The target was endoribonuclease YbeY from Bacillota.

Target sequence: MELSVDIQVEIPLTEEERSVLRWVHASLEEAASAEGLPPAEVSVTIVDDEGIRRLNRDFRQVDRPTDVLSFPQWEPGEPMEGAGDGPVPLGDIVISFPRAREQADAYGHSLEREIGFLAVHGFLHLLGYDHETEEEERRMFARQEEILGRVGLRR

Starting binder sequence: MSKEDRDVVRLSKEERELVRLFKEFMKSGEPLRFKFPFSGGEHEFYFDPDYYLYVGDGYFSIYPNYVMFLEVIEKLRKLR

Co-folded model of the target and the binder:
């Protein structure tokens, strides 16, 4: 596999909840394969609503929780390059686990599906996808659904 | 649609380098000392083996938590 995924958990999770995080790993490996990436590295940090709210406030001036934030290492259109001796660092994805659980319940699908969705969504942002226009939104979400379908996380 | 619907944080080139250095330190545990520009000047940074980041006269605990490190970056943005 071409992608190194580092998952850090900064909140207490049960064993069952931790097992859900394997779907983050699986979904991102498929996303990297689908996008044809060179050897690369991505970091995922699992937090609660308060942790992600502070980041959202501090960096985006929005003082409320959100479900996922992405911190790219590259600007859109910038060539992605490693340090010459390792995989290309793509950046960080921060996910609120309680928010993911609430959204899975509200949408009527599994927590595994929701966590995989948020991970892939954040990952595509690291690669320069966006949803500023309706066309961009359709392309990005269609790509997300294609990737999730390949790992068995359908709606 | 509004750009406020974006869930992306753009860090400066210097801040992205700090994130990379933080991750290299967390992975290796090796102390790391370097000079880095911010707040109108160049300051010495030192990641020490007990997971403190020393900057000028101050220090921050960064163990074990990426969110705390990002809060340090935000604090550095405010120093002038």
């Amino acid at each position: 596999m071409e992608l190194s995924v580092d998952i850090q958990v900064e909140i207490p999770l049960t064993e069952e909840e931790r097992s859900v995080l394997r779907w983050v790993h699986a979904s991102l490996e498929e996303a990297a394969s689908a996008e044809g990436l060179p050897p690369a590295e991505v970091s995922v940090t699992i937090v609660d609503d308060e942790g992600i709210r502070r980041l959202n406030r501090d960096f985006r001036q929005v003082d409320r929780p959100t479900d996922v934030l992405s911190f790219p290492q590259w600007e859109p259109g910038e060539p992605m390059e490693g340090a010459g001796d390792g995989p290309v660092p793509l950046g960080d994805i921060v996910i609120s686990f309680p928010r993911a659980r609430e959204q899975a319940d509200a949408y009527g699908h599994s927590l595994e599906r929701e966590i995989g969705f948020l991970a892939v969504h954040g990952f595509l942002h690291l690669l320069g996808y966006d949803h500023e226009t309706e066309e961009e939104e359709r392309r990005m979400f269609a790509r997300q659904e294609e990737i999730l379908g390949r790992v068995g996380l359908r709606r | 649609m509004s750009k406020e619907d974006r869930d992306v944080v753009r860090l400066s080139k210097e801040e992205r380098e700090l994130v990379r250095l933080f991750k290299e330190f967390m992975k290796s545990g090796e102390p790391l000392r370097f000079k880095f520009p911010f707040s109108g000047g160049e300051h010495e940074f030192y990641f020490d083996p007990d997971y403190y980041l020393y900057v000028g006269d101050g220090y921050f605990s960064i163990y074990p938590n990426y969110v705390m490190f990002l809060e340090v970056i935000e604090k550095l943005r405010k120093l002038r």

All structures and outcomes below are computational predictions, not laboratory measurements.

## Step 1: L70M

Binder L70, in helix 2, packed against target L55, F59 and F71. Its replacement by methionine was predicted to be neutral, and the parent sequence was retained. M70 reached the same residues, suggesting that this greasy patch accepted either hydrophobic side chain.

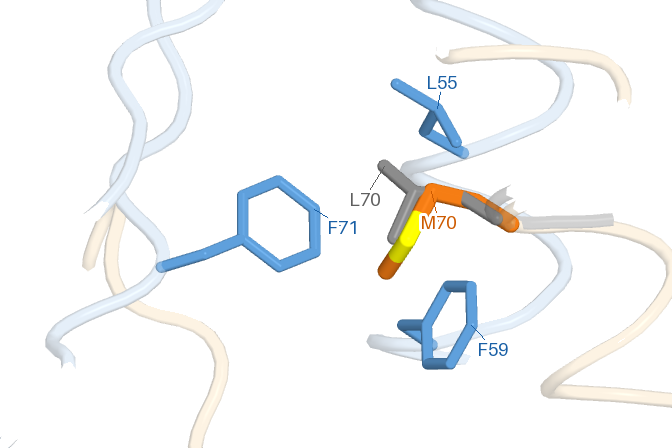
L70M beside target L55, F59 and F71, with the old side chain gray, the new one orange and target residues blue. Dashes in these pictures mark polar contacts in a single prediction; the text follows the consensus of the predictions, so the two can differ.

## Step 2: R6G/R16F/Y66K

Binder R6 formed salt bridges with target D130 and E132, as R16 in helix 1 did with target E75 and E78. Y66, in helix 2, lay against target T45, D92 and V94. Predicted affinity was lower for the combination, which was discarded. The pose shifted: G6 kept only a backbone hydrogen bond to target R60, F16 packed around target F71 and P72, and K66 made no stable contact. Lost charge pairing and lost aromatic packing could both have contributed.

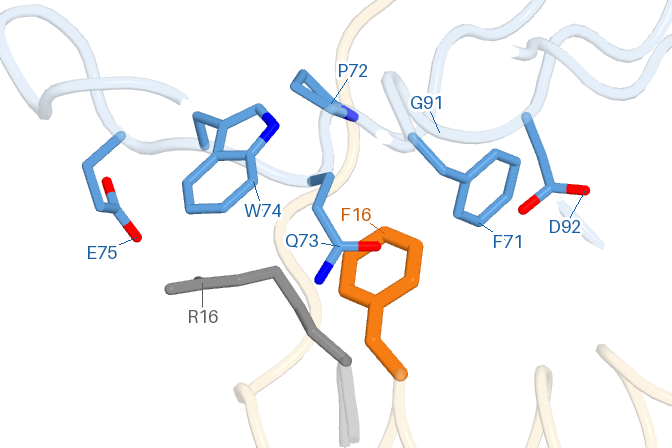
R16F with target F71, P72, Q73 and E75.

## Step 3: Y66F

Besides its packing, binder Y66 hydrogen-bonded to target D92 and, through its backbone, to target E10. Removing the hydroxyl was predicted to strengthen binding, and this variant became the parent sequence. F66 packed on target F71 and D92, while binder V67 gained contact with target T45 and V94. A purely nonpolar ring probably settled better onto this partly hydrophobic surface, outweighing the lost hydrogen bonds.

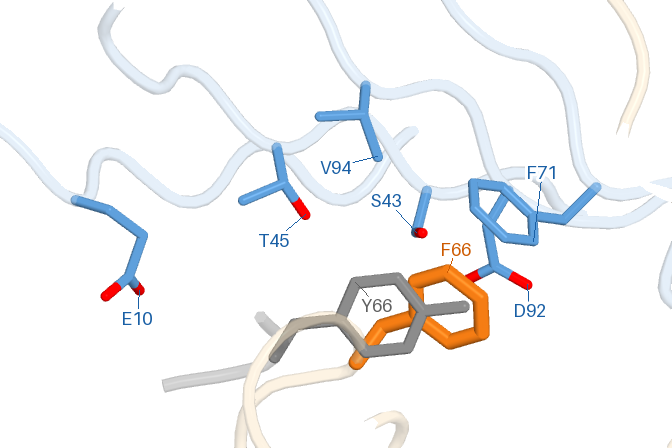
Y66F among target T45, F71, D92 and V94.

## Step 4: R16I/K27R/F66A

Binder R16 engaged target Q73, E75 and E78, K27 in helix 1 paired with target E41, and F66 touched target F71 and D92. The set was predicted to be deleterious and was dropped. I16 only packed on target Q73, R27 had no steady partner, and A66 lay by target Q8 and E10. Losing the salt bridges, the ring or both may have been responsible.

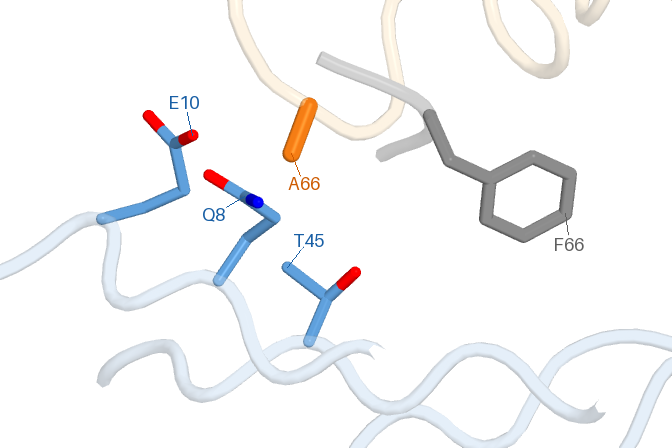
F66A near target Q8, E10 and T45, with the old binder superimposed on the new pose.

## Step 5: N65S/V67P/V72I

Binder N65, just before helix 2, hydrogen-bonded to target E10. V67 packed on target T45, L55 and V94, whereas V72 had no persistent contact. Predicted affinity was higher, and all three substitutions entered the parent sequence. S65 kept the hydrogen bond, P67 packed on target E10, T45 and L55, and I72 stayed off the interface. Proline may have stiffened the start of the helix, although its contribution was not isolated.

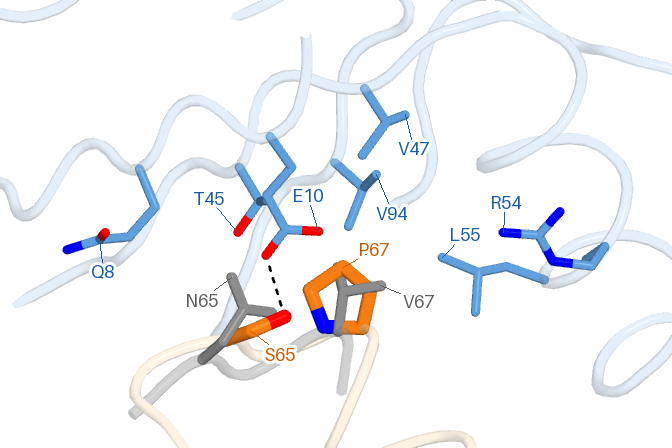
V67P and N65S near target E10, T45, L55 and V94.

## Step 6: V8T

Binder V8, in the N-terminal loop, rested on target P72 and H125. Threonine was predicted to weaken binding greatly and was not kept. T8 still touched target P72, but hydrogen-bonded to H125 instead of packing on it. Because the two side chains are similar in shape, the likely cost was placing a hydroxyl where a methyl group had been sheltered from water.

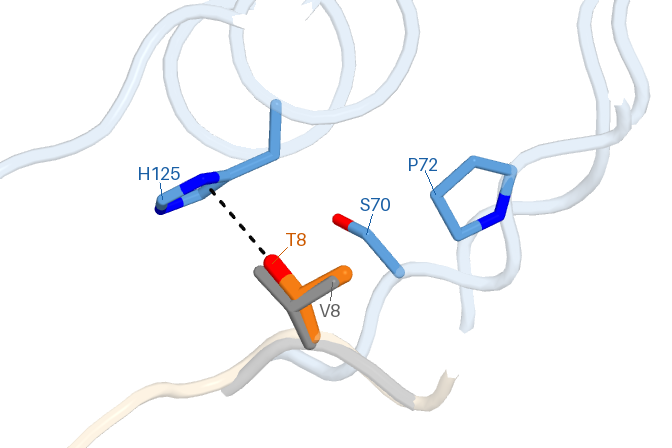
V8T beside target S70, P72 and H125.

## Step 7: E4R/F66Y/E71A

Binder E4, in the N-terminal loop, touched target F141. F66 packed on target F71, D92 and V94, and E71 in helix 2 only grazed target R54. Together the substitutions were predicted to be strongly deleterious and were rejected. R4 formed a salt bridge with target D67, A71 brushed target F59, and Y66 hydrogen-bonded to target S43 while losing F71 and V94. The restored hydroxyl was a plausible cause, given step 3, but the other changes could have contributed.

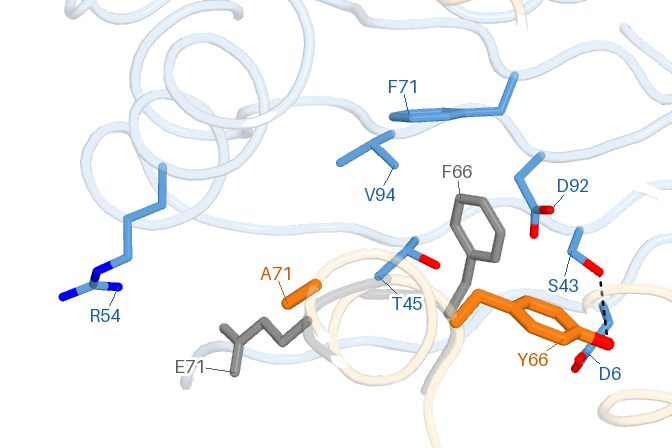
F66Y and E71A with target S43, R54, F71, D92 and V94.

## Step 8: E74A

Binder E74, in helix 2, lay against target D58. Alanine gave lower predicted affinity, so glutamate stayed. A74 touched target D58 and F59, and binder I73 also reached F59. The contacts did not explain the result, since removing an acid from beside another acid might have been expected to help.

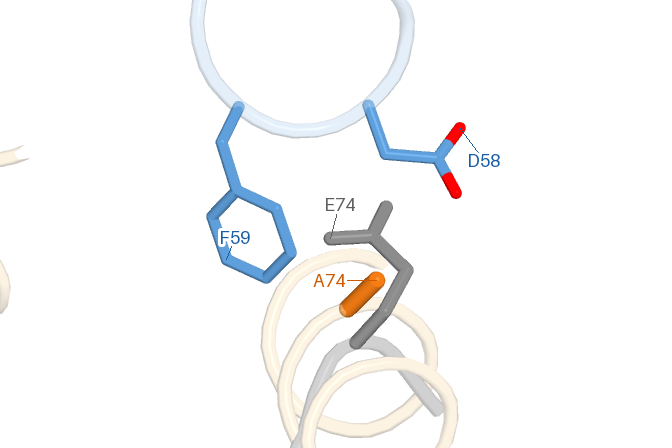
E74A next to target D58 and F59.

## Step 9: K27R

Binder K27 formed a salt bridge with target E41. The exchange for arginine was predicted to be neutral and was not adopted. R27 preserved the bridge, so either positive side chain appeared adequate.

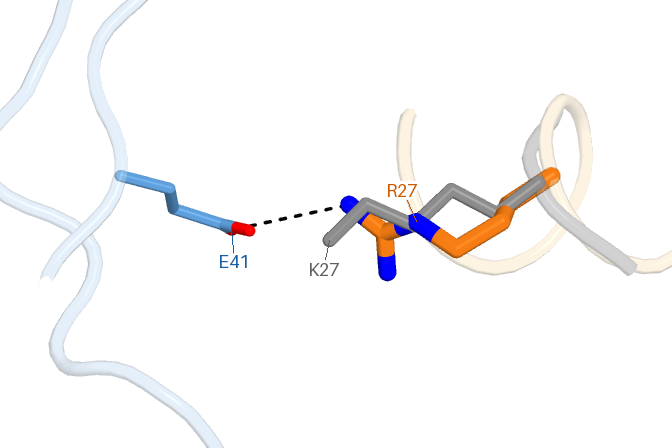
K27R opposite target E41.

## Step 10: D5S

Binder D5, in the N-terminal loop, packed on target H131 and hydrogen-bonded to it through the backbone. Predicted affinity was essentially unchanged with serine, and the parent sequence stood. S5 touched target H131 and E132, suggesting that the carboxylate was dispensable.

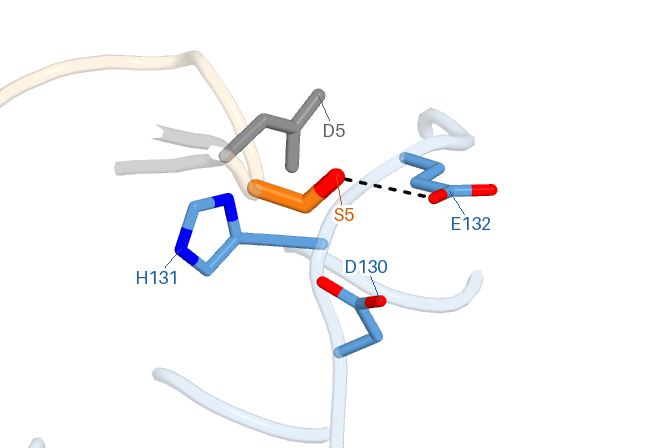
D5S near target D130, H131 and E132.

## Step 11: S2A/E4A/R6P

In the parent sequence, binder S2 skimmed target H131, E4 touched target F141, and the backbone of R6 hydrogen-bonded to target R60. The set was predicted to be neutral and was not carried forward. A2 packed on target Y107, A4 made only glancing contacts, and P6 lay on target V68 and H121. The binder's N-terminal tip seemed able to adopt alternative arrangements at little net cost.

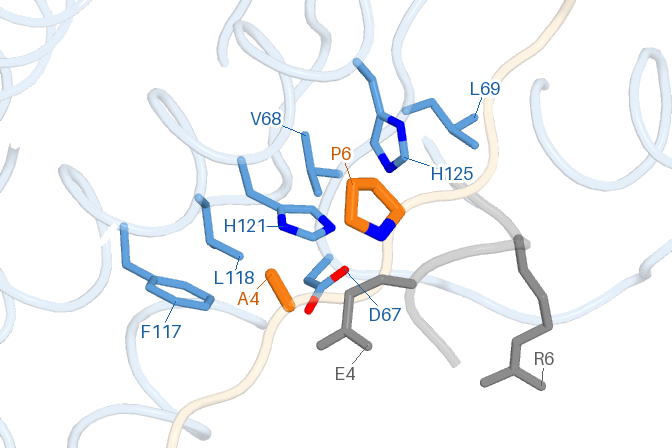
R6P and E4A near target D67, V68, F117 and H121, with the old binder superimposed on the new pose.

## Step 12: E4K/K23I/K27N

Binder E4 contacted target F141, while K23 and K27 in helix 1 formed salt bridges with target D92 and E41, respectively. Predicted affinity was much lower, and the variant was set aside. K4 had no stable partner, and I23 and N27 scarcely reached target E41. Loss of the lysines' charge pairing was a likely explanation, although no substitution in the set was tested alone.

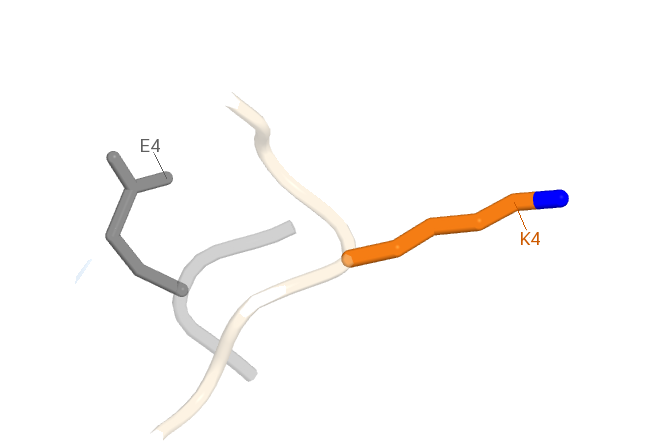
E4K, with the old binder superimposed on the new pose and no target residue close enough to draw.

## Step 13: F66L/E74T/R77Y

Along helix 2, binder F66 packed on target F71, D92 and V94, E74 on target D58, and R77 on target F59. The combination was predicted to weaken binding markedly and was discarded. L66 retained only target D92, T74 touched target F59, and Y77 lost steady contact. Binder R10, R16 and R20 also lost polar interactions, so poorer seating of helix 2 may have disturbed the wider interface.

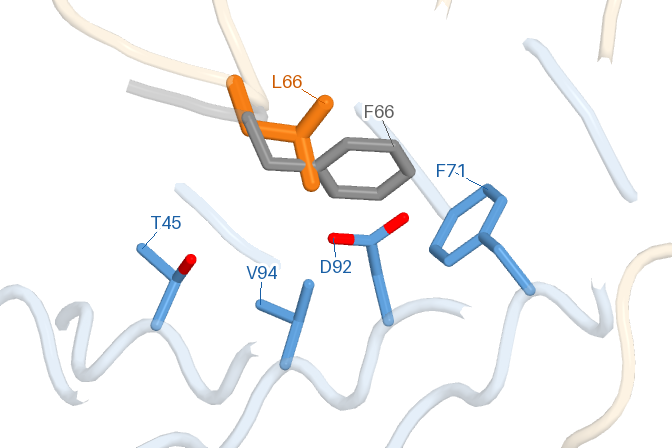
F66L with target T45, F71, D92 and V94.

## Step 14: E4N

Binder E4 packed on target F141. Asparagine was predicted to be neutral, leaving the parent sequence in place. N4 made no lasting contact, which implied that the interaction with target F141 contributed little.

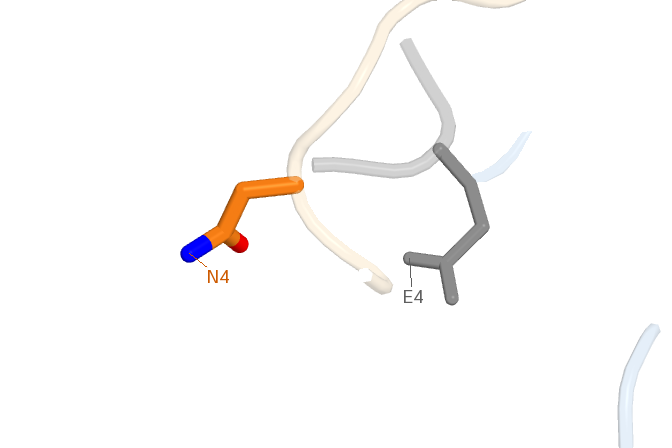
E4N, with the old binder superimposed on the new pose and no target residue near enough to show.

## Step 15: D5T/V8S/R16E

Binder D5 contacted target H131, V8 packed on target P72 and H125, and R16 engaged target Q73, E75 and E78. The substitutions were predicted to be highly deleterious and were not retained. T5 touched target H131 and E132, but S8 and E16 made only faint contacts. A polar residue at binder position 8 echoed step 6, and the charge reversal at 16 probably met repulsion from the target's acidic loop.

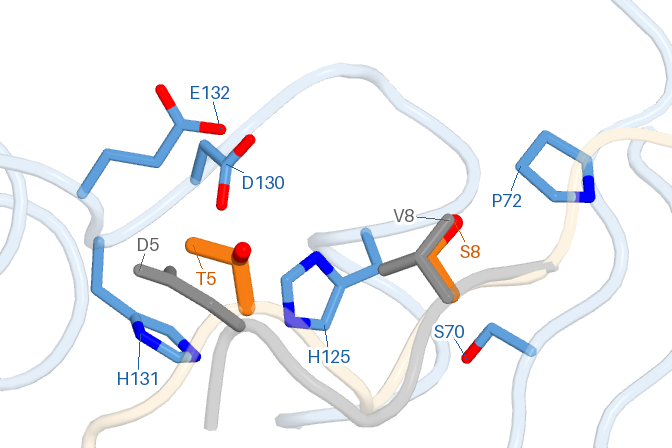
D5T and V8S near target P72, H125, H131 and E132.

## Step 16: L11G/K27I/L70I

Binder L11, in the N-terminal loop, and L70 both packed on target F59 and F71, with L70 also reaching target L55. K27 paired with target E41. Predicted affinity was far lower, and the parent sequence was kept. G11 lost both aromatic partners, I27 could not form the salt bridge, and I70 no longer touched target L55. Thinner coverage of the hydrophobic patch probably contributed, alongside the lost charge.

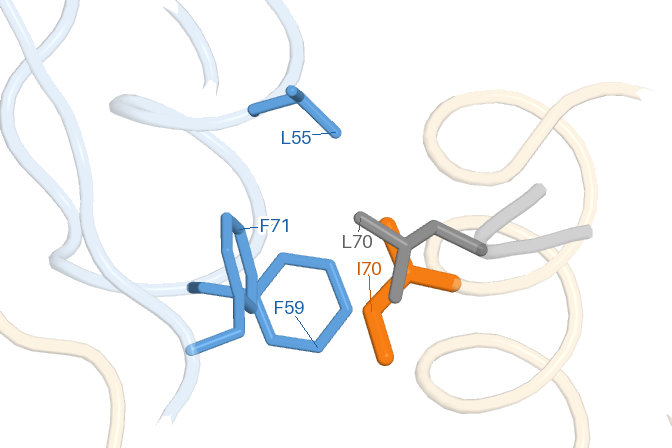
L70I against target L55, F59 and F71.

## Step 17: F66P

The ring of binder F66 lay on target F71, D92 and V94. Proline was predicted to weaken binding severely and was rejected. P66 had no steady target contact, and binder R10 lost its salt bridge with target E75. Removing the ring probably left this surface uncovered, and consecutive prolines may also have distorted the start of helix 2.

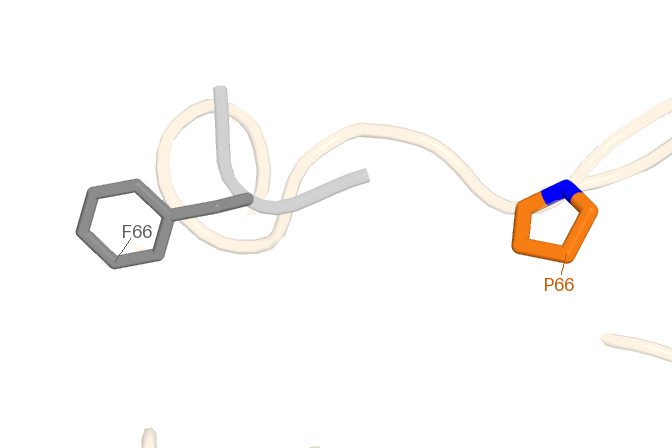
F66P, with the old binder superimposed on the new pose and no target residue within drawing range.

## Final design and interface preferences

The best design was that of step 5, carrying N65S/Y66F/V67P/V72I. Its interface was confidently modelled, and its predicted affinity was much higher than that of the starting binder.

Final binder sequence: MSKEDRDVVRLSKEERELVRLFKEFMKSGEPLRFKFPFSGGEHEFYFDPDYYLYVGDGYFSIYPSFPMFLEIIEKLRKLR

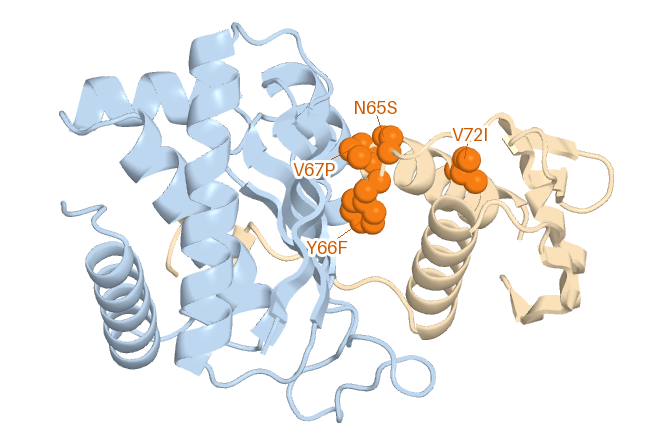
The final complex, with the target pale blue, the binder pale orange and side chains differing from the start as orange spheres.

The predictions favored nonpolar coverage of target L55, F59 and F71, supplied by binder V9, L11 and L70, with methionine tolerated at 70. Phenylalanine was preferred at binder position 66, against target F71, D92 and V94, and S65, P67 and I72 were favored as a group. Binder position 8 called for a nonpolar side chain such as valine against target P72 and H125. On either side of it, binder D7 and V9 made backbone hydrogen bonds with target S70, and D7 also hydrogen-bonded to target H121 and H125, though neither position was varied.

Around this core, the predictions favored positive side chains facing target acids: binder R16 toward E75 and E78, K23 toward D92, and lysine or arginine at 27 toward E41. The evidence for needing these charges came only from combined substitutions. Binder E74 was preferred to alanine for unclear reasons, while positions 2, 4, 5 and 6 tolerated several changes. The changes to avoid, by these predictions, were a hydroxyl at binder position 8 or 66, loss of the ring at 66, and combinations that stripped hydrophobic packing or salt bridges. A new hydrogen bond did not make up for lost nonpolar packing in these models.